# Swapping residues in a nanobody against a DUF4760 protein

The target is a DUF4760 domain-containing protein from Pseudanabaenaceae.

Target sequence: MAEIVPYLAPSATLIVGLSVAYIAWQQWQVARSKLRLDLFDRRYKGYEATRKFLAVISRDARFEDSQLFEFYAGTSDAEFLFASEVVDYLAELRKRALDMRLHQKLYEPLPVGDERSRHVQAQHDQLVWLGDQLTAMSKTFRPYLGFSNVM

Starting nanobody, numbered sequentially along the chain: EVQLQASGGGLVQAGGSLRLSCAASGRASSRYAMAWFRQAPGKEREFVTAISWNGGSTSYTDSVKGRFTISRDNAKNTVYLEMNSLKPEDTAVYYCATGGGRSMGGLLKANYIPYWGQGTQVTVSS

A model of the two together, with the target as the first chain:
């Protein structure tokens, strides 16, 4: 009994210290997991905004200004969430959508004829490409939304 | 590029029936919503009816509801307009049209529509 007493206070202090360290480590792990989930959530919102915009174009063959602005708003932070491949892809989507609308606005007042037909074909080429992206976009986004990035 | 061929027009007595067909060809044309417009002499083209890409939704102008029926056969890439109880007011050149979208939303205004078929004449005698 007497030979154990000198070690009780140091042992208790060590146990408390290790317990506090373990709790701090656990809290740090929880914080890390929350940060990774928050990043995934923001990336997924960008993906969904893109998909929503492409769905409107496939559905209606045109879009309203509010739908374009929703796409911009949903992807505005893409350069902070994704590498240049995704940022450049989103820029191409926006450019092609605007080119499609430009040619639509150019053919709408024109009578039937060769000039009208050139704009019709130009907007149709953009429409077909944009429609193909509904299924193709996942390949560009997949590296940032894969299961391993959450775990 | 999309090509549309309308057919089936002709001369009928008032109260008679006709069936118009619109065959579509070209890149990705099998999945487009389709519309029928008509143009009477001296008037602008007016919307008659439309059908979604899969046939799940239809829309009709009020003057033809209950008399005209739009349908489609996607295996043949063809849209049909059954016109019954025809009136002299239905006399016009009938056009089929598409905008390249799956829904009918872009087909209600003629000036938005990029692709038009050749017209087919429907004449209803009194």
């Amino acid at each position: 009994m007497a030979e154990i007493v000198p070690y009780l206070a140091p042992s208790a202090t060590l146990i408390v210290g290790l317990s506090v360290a373990y709790i701090a480590w656990q809290q740090w792990q929880v914080a890390r997991s929350k940060l990774r989930l928050d990043l995934f959530d923001r990336r997924y919102k960008g993906y969904e905004a893109t998909r929503k915009f492409l769905a409107v174009i496939s559905r209606d063959a045109r879009f309203e200004d509010s739908q374009l602005f929703e796409f911009y708003a949903g992807t505005s932070d893409a350069e902070f969430l994704f590498a240049s491949e995704v940022v450049d892809y989103l820029a191409e989507l926006r450019k092609r959508a605007l080119d499609m609308r430009l040619h639509q606005k150019l053919y709408e007042p024109l009578p039937v004829g060769d000039e009208r037909s050139r704009h019709v074909q130009a907007q149709h080429d953009q429409l077909v490409w944009l429609g193909d992206q509904l299924t193709a976009m996942s390949k560009t986004f997949r590296p940032y939304l894969g299961f391993s990035n959450v775990m | 590029e999309v090509q549309l061929q309308a057919s089936g027009g002709g001369l009928v007595q008032a109260g008679g029936s006709l069936r118009l067909s619109c065959a579509a060809s070209g890149r990705a044309s099998s999945r487009y919503a389709m519309a029928w417009f008509r143009q009477a002499p001296g008037k602008e083209r007016e919307f008659v009816t439309a059908i979604s890409w899969n046939g799940g939704s239809t829309s009709y102008t009020d003057s033809v509801k209950g008399r005209f029926t739009i349908s489609r056969d996607n295996a043949k890439n063809t849209v049909y307009l059954e016109m019954n109880s025809l009136k002299p007011e239905d006399t016009a050149v009938y056009y089929c049209a598409t905008g390249g979208g799956r829904s009918m939303g872009g087909l209600l205004k003629a000036n938005y529509i990029p692709y038009w078929g050749q017209g087919t004449q429907v004449t209803v005698s009194s």

Nothing here has been measured; all structures and changes in binding are computed predictions.

## Y112R

The binder's Tyr112, in CDR3, becomes arginine. What the tyrosine touches is unknown, since the starting design cannot be placed reliably on the target. By the model's reckoning, the Y112R variant is a far stronger binder than the start. It becomes the reference, the design on which further swaps are built and judged.

Arg112 forms backbone hydrogen bonds with target Arg62 and Tyr107 and rests against target Arg62 and Glu108. Its positive charge may suit the glutamate, while its flexibility could ease repulsion from the nearby arginine.

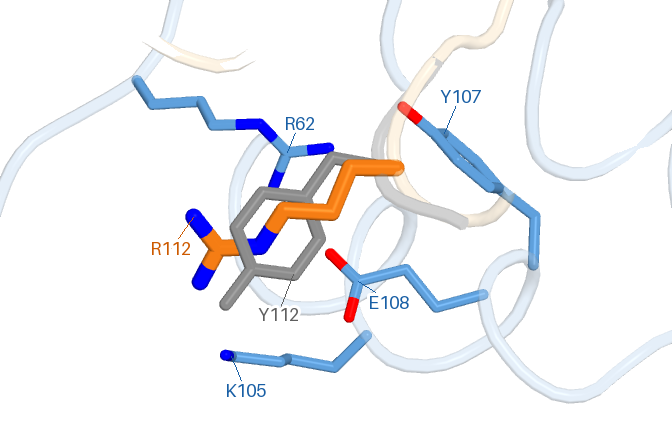
Y112R beside target Arg62, Tyr107 and Glu108, with the old side chain gray, the new one orange and target residues blue. In every panel, a dashed line is a polar contact in that particular model; a bond that most other predictions lack is treated as absent in the text.

## I113D

Aspartate replaces Ile113, a CDR3 residue with a backbone hydrogen bond to target Arg116. With I113D on the binder, predicted affinity falls far below that of the reference.

The variant has no dependable placement. Although aspartate could in principle pair with arginine, the original bond uses the backbone, and the nonpolar isoleucine may help position it.

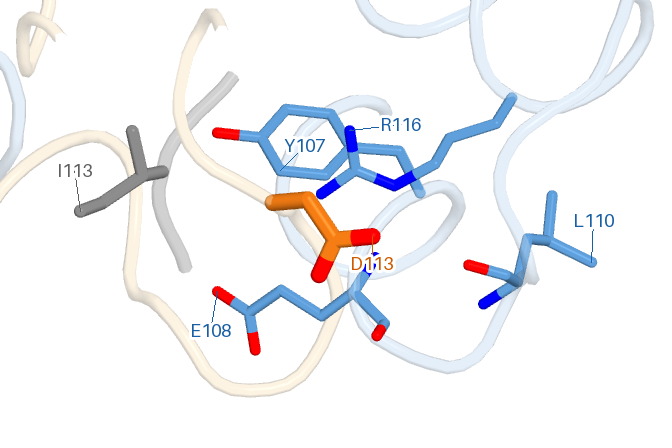
I113D overlaid on the reference pose, near target Tyr107, Glu108 and Arg116.

## S29A+G105T+R112V

Ser29 in CDR1 and Gly105 in CDR3, neither in steady contact with the target, become alanine and threonine. Valine replaces Arg112, which touches target Arg62, Tyr107 and Glu108. Due to these swaps, the modelled interaction is severely undermined.

No clear binding arrangement remains. Losing arginine's reach and charge is a plausible cause, but the three effects cannot be separated.

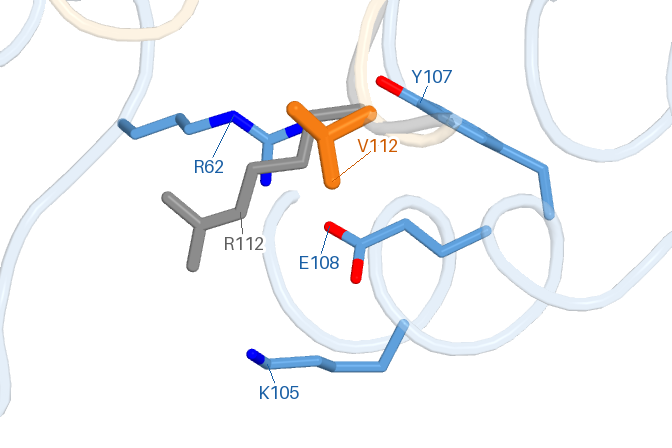
R112V overlaid on the reference pose, near target Arg62, Tyr107 and Glu108.

## G100D+R102K+P114V

Three CDR3 residues change together. Gly100 grazes target Ala61 and Leu127, Arg102 bonds backbone to backbone with target Ser58 and Arg59, and Pro114 lies against target Tyr107 and Val120. Relative to the reference, the combination is likely very detrimental to binding.

The model cannot settle on a complex. Glycine permits unusual backbone angles and proline restricts them, so replacing both may reshape the loop, though the lysine could also contribute.

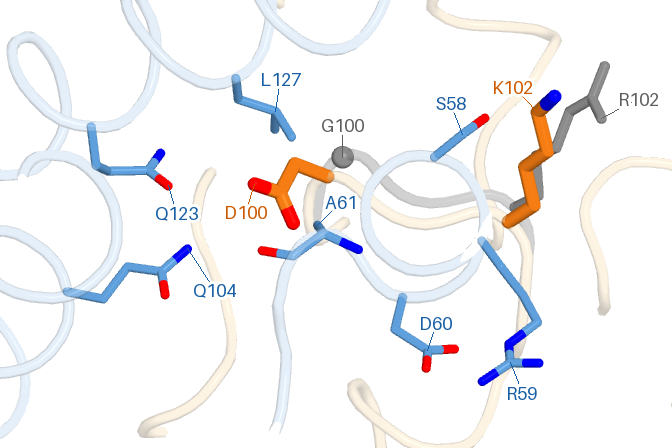
R102K and G100D overlaid on the reference pose, near target Ser58, Arg59, Ala61 and Leu127.

## G100R

Gly100, with its faint contacts to target Ala61 and Leu127, now changes alone. If G100R is applied to the binder, binding is predicted to go down sharply.

Again there is no trustworthy pose. This position may lack room for a large side chain or need glycine's flexibility. A residue can matter while making little contact.

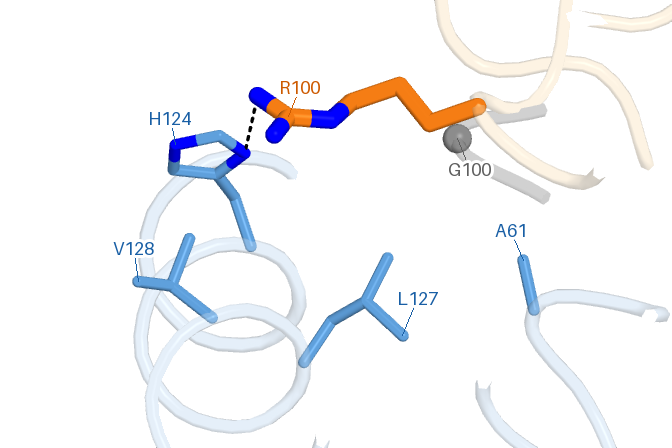
G100R with target Ala61, His124, Leu127 and Val128.

## R31T

Threonine replaces Arg31 in CDR1, which has no lasting contact with the target. The likely effect of R31T is that binding gets neither stronger nor weaker, and the reference keeps its arginine.

Thr31 finds no partner either, which probably explains why size and charge matter little here in this design.

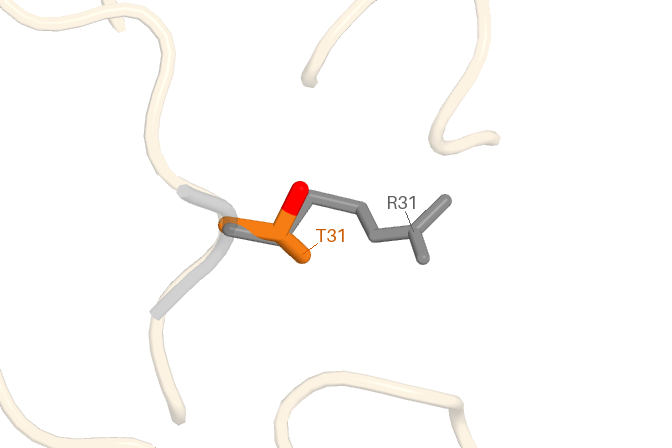
R31T, with no target residue near enough to be drawn.

## R112H

Histidine takes the place of Arg112 beside target Arg62, Tyr107 and Glu108. By the model's reckoning, this variant is a much weaker binder than the reference.

His112 keeps the backbone bonds and packing, but the binder's neighboring Asn111 loses its backbone hydrogen bond to target Arg116. Histidine is shorter and mostly neutral, suggesting that arginine's length or charge adds something beyond the shared contacts.

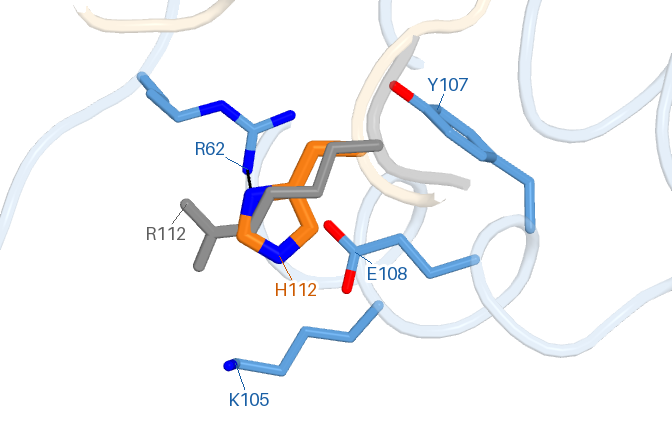
R112H with target Arg62, Tyr107 and Glu108.

## S29F+R112L+Y115W

Ser29, which has no steady partner, becomes phenylalanine, and Arg112, beside target Arg62 and Glu108, becomes leucine. Tryptophan replaces CDR3's Tyr115, which leans on target Val120 and His124 and hydrogen-bonds to target Gln123 and His124. This set is expected to be highly detrimental to binding.

The variant cannot be positioned with confidence. That fits a need for arginine at 112, although either bulkier aromatic residue could share the blame.

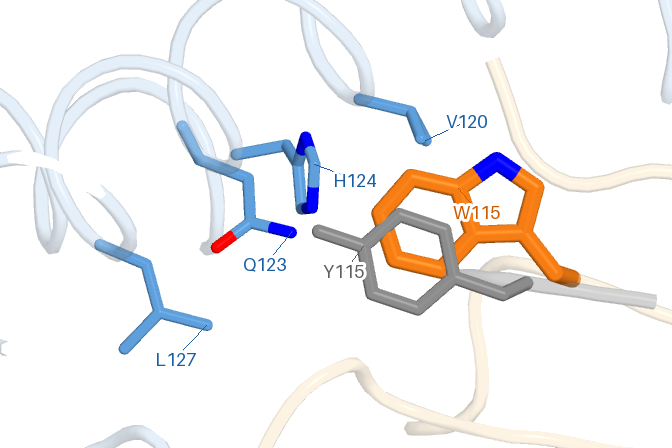
Y115W with target Val120, Gln123 and His124.

## A28G+S103D+G106S

Ala28 in CDR1 and Gly106 in CDR3 have no steady contacts. Ser103, also in CDR3, sits against target Arg59 and hydrogen-bonds to its backbone and to target Asp60. With A28G+S103D+G106S on the binder, predicted affinity increases, making this variant the new reference.

Gly28 has no steady partner. Asp103 keeps the backbone pairing with target Arg59 but brings a like charge near target Asp60, which Ser106 now touches. Elsewhere, the binder's Val2 packs against target His124, its Tyr32 hydrogen-bonds to that histidine, and its Arg31 forms a salt bridge with target Asp132. The binder's Asn111 and Tyr115 lose their hydrogen bonds to the target. The gain may come from a shift that engages CDR1 more fully, but no single swap can be credited.

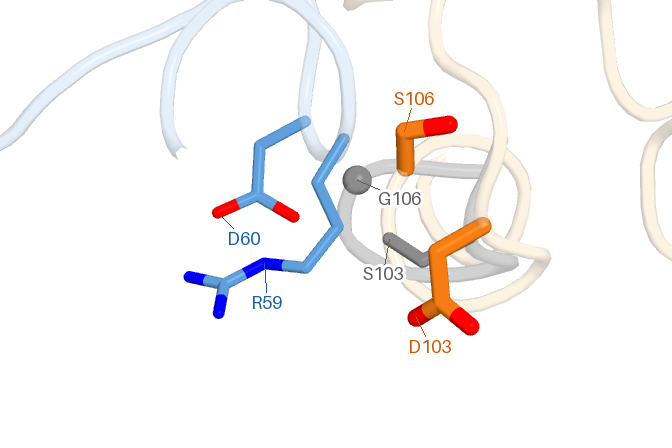
S103D and G106S with target Arg59 and Asp60.

## R31G+Y32F+D103T

These swaps alter Arg31, paired with target Asp132; Tyr32, bonded to target His124; and Asp103, alongside target Arg59. If all three are applied, computed binding drops steeply.

Gly31 and Phe32 make no steady contacts, and the binder's Val2 leaves target His124. Thr103 adds a hydrogen bond to the backbone of target Arg59, and the binder's Tyr115 regains its two. These gains apparently cannot offset the loosening of CDR1.

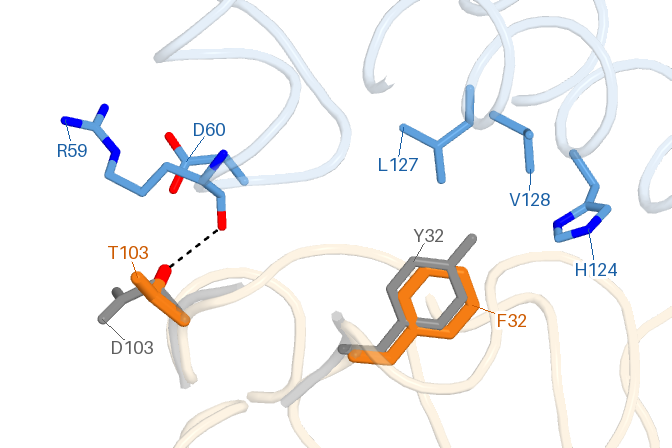
D103T and Y32F with target Arg59, Asp60 and His124.

## N111D+I113Y+P114V

In CDR3, Asn111 brushes target Glu108, Ile113 and Pro114 make backbone hydrogen bonds to target Arg116, and the proline also meets target Tyr107 and Val120. The likely effect of swapping them for aspartate, tyrosine and valine is that binding gets much weaker.

No reliable complex emerges. Repulsion between Asp111 and target Glu108 is one possibility, and a distorted loop is another.

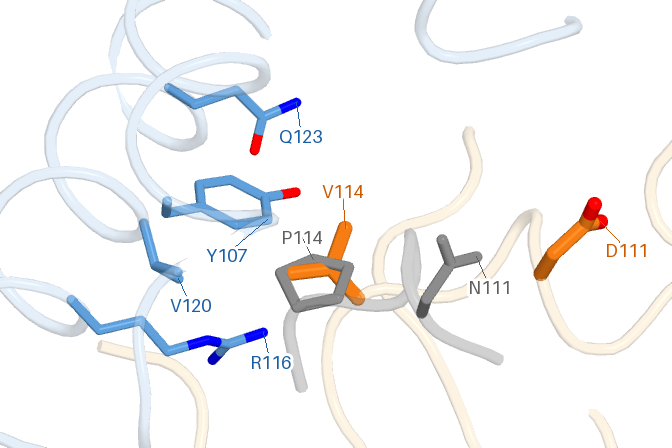
P114V and N111D with target Tyr107, Arg116 and Val120.

## Y32I

Isoleucine replaces Tyr32, which both packs against and hydrogen-bonds to target His124. The model rates the Y32I variant a weaker binder than the reference.

Ile32 has no steady contact. The binder's Val2, Arg31 and Arg102 also lose contacts with target His124, Asp132 and Ser58 respectively, although its Tyr115 regains a bond to the histidine. Tyrosine's ring and hydroxyl therefore seem to steady the surrounding interface.

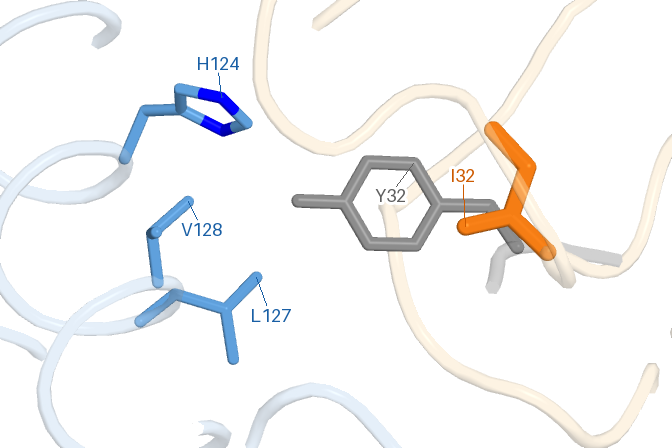
Y32I with target His124, Leu127 and Val128.

## R27V+D103Q+R112E

Arg27 in CDR1 has a salt bridge to target Asp125, a backbone hydrogen bond to target His124 and packing against target Val128. It becomes valine, while Asp103, beside target Arg59, becomes glutamine and Arg112, bonded to target Arg62 and Tyr107, becomes glutamate. Due to these swaps, the predicted interaction is greatly weakened.

Val27 disengages, and the binder's Val2, Arg31 and Tyr32 each lose an interaction. Gln103 and Glu112 keep their backbone bonds, but the glutamate sits near target Glu108. Removing positive charge beside two acidic patches probably hurts, though neither change is isolated.

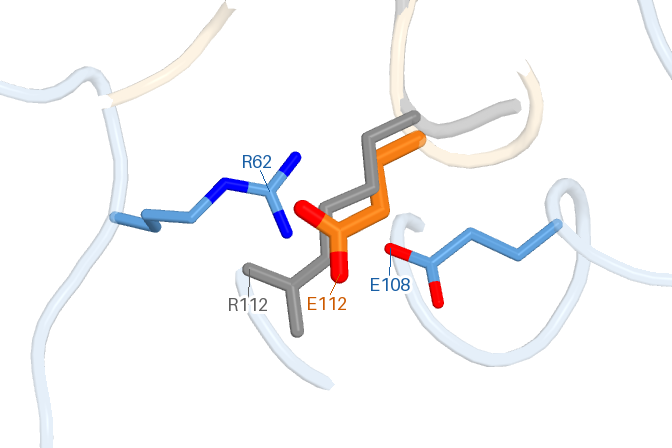
R112E with target Arg62 and Glu108.

## P114A

Alanine replaces Pro114, which rests on target Tyr107 and Val120 and has a backbone bond to target Arg116. Relative to the reference, P114A is likely detrimental to binding.

Ala114 only skims those residues and target Gln123, and the binder's Ser106 loses touch with target Asp60. Proline's ring probably both fills this nonpolar patch and stiffens the loop.

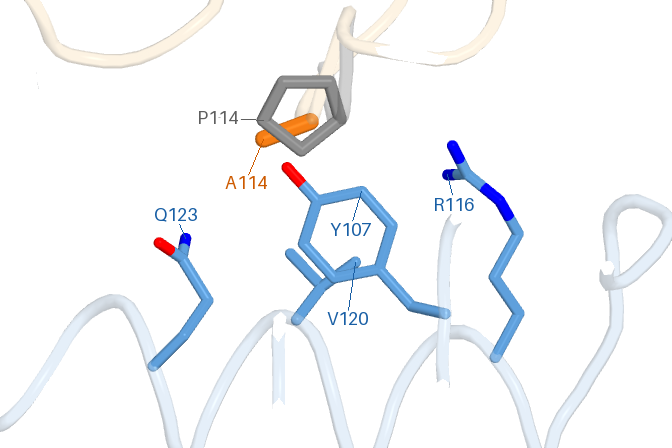
P114A with target Tyr107, Arg116, Val120 and Gln123.

## Y115H

Histidine replaces Tyr115, which in this reference lies against target Val120 and His124 without hydrogen-bonding to the target. If Y115H is applied, binding is expected to go up, and the swap is kept.

His115 retains only the packing against target His124. A smaller ring may fit more comfortably, but the contacts do not explain the gain.

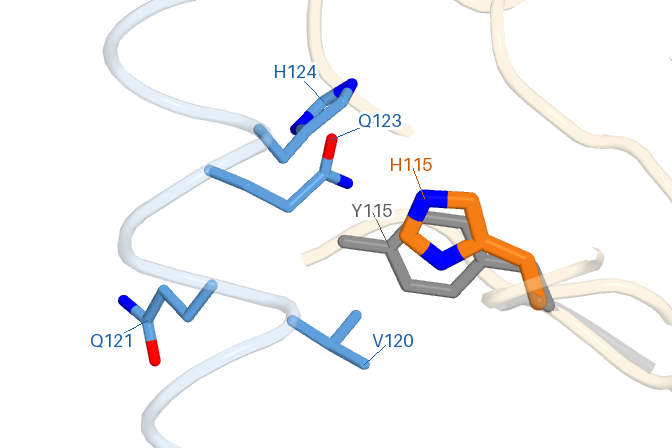
Y115H with target Val120, Gln123 and His124.

## What this target wants from a binder

The best design carries A28G+S103D+G106S+Y112R+Y115H. It has a confidently modelled interface and is predicted to bind far better than the start.

Final sequence: EVQLQASGGGLVQAGGSLRLSCAASGRGSSRYAMAWFRQAPGKEREFVTAISWNGGSTSYTDSVKGRFTISRDNAKNTVYLEMNSLKPEDTAVYYCATGGGRDMGSLLKANRIPHWGQGTQVTVSS

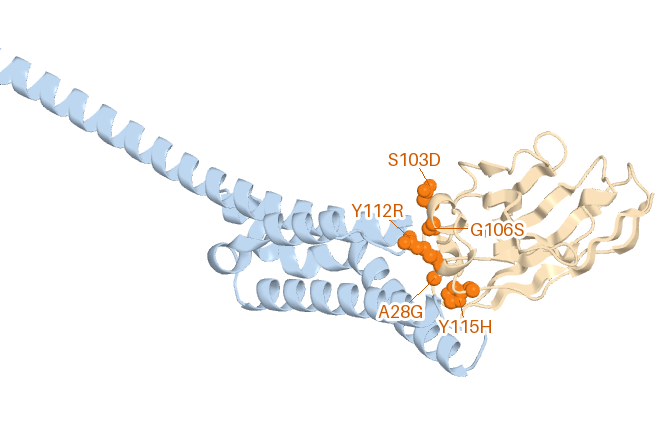
The final complex, with the target pale blue, the binder pale orange and side chains that differ from the start as orange spheres.

In CDR3, the predictions favor a long, positive Arg112 beside target Arg62 and Tyr107, Ile113 bonding through the backbone to target Arg116, and a rigid Pro114 on target Tyr107 and Val120. They prefer histidine to tyrosine at 115. Earlier in the loop, they favor keeping Gly100, while binder positions 102 and 103 pair with the backbone of target Ser58 and Arg59.

In CDR1, they favor Tyr32 against target His124, supported by framework Val2. The binder's Arg27 and Arg31 supply positive partners for target Asp125 and Asp132, though neither salt bridge is tested alone.

The predictions argue against bulk at binder position 100, a short or uncharged residue at 112, an acid at 113, and removing the ring at 32 or 114.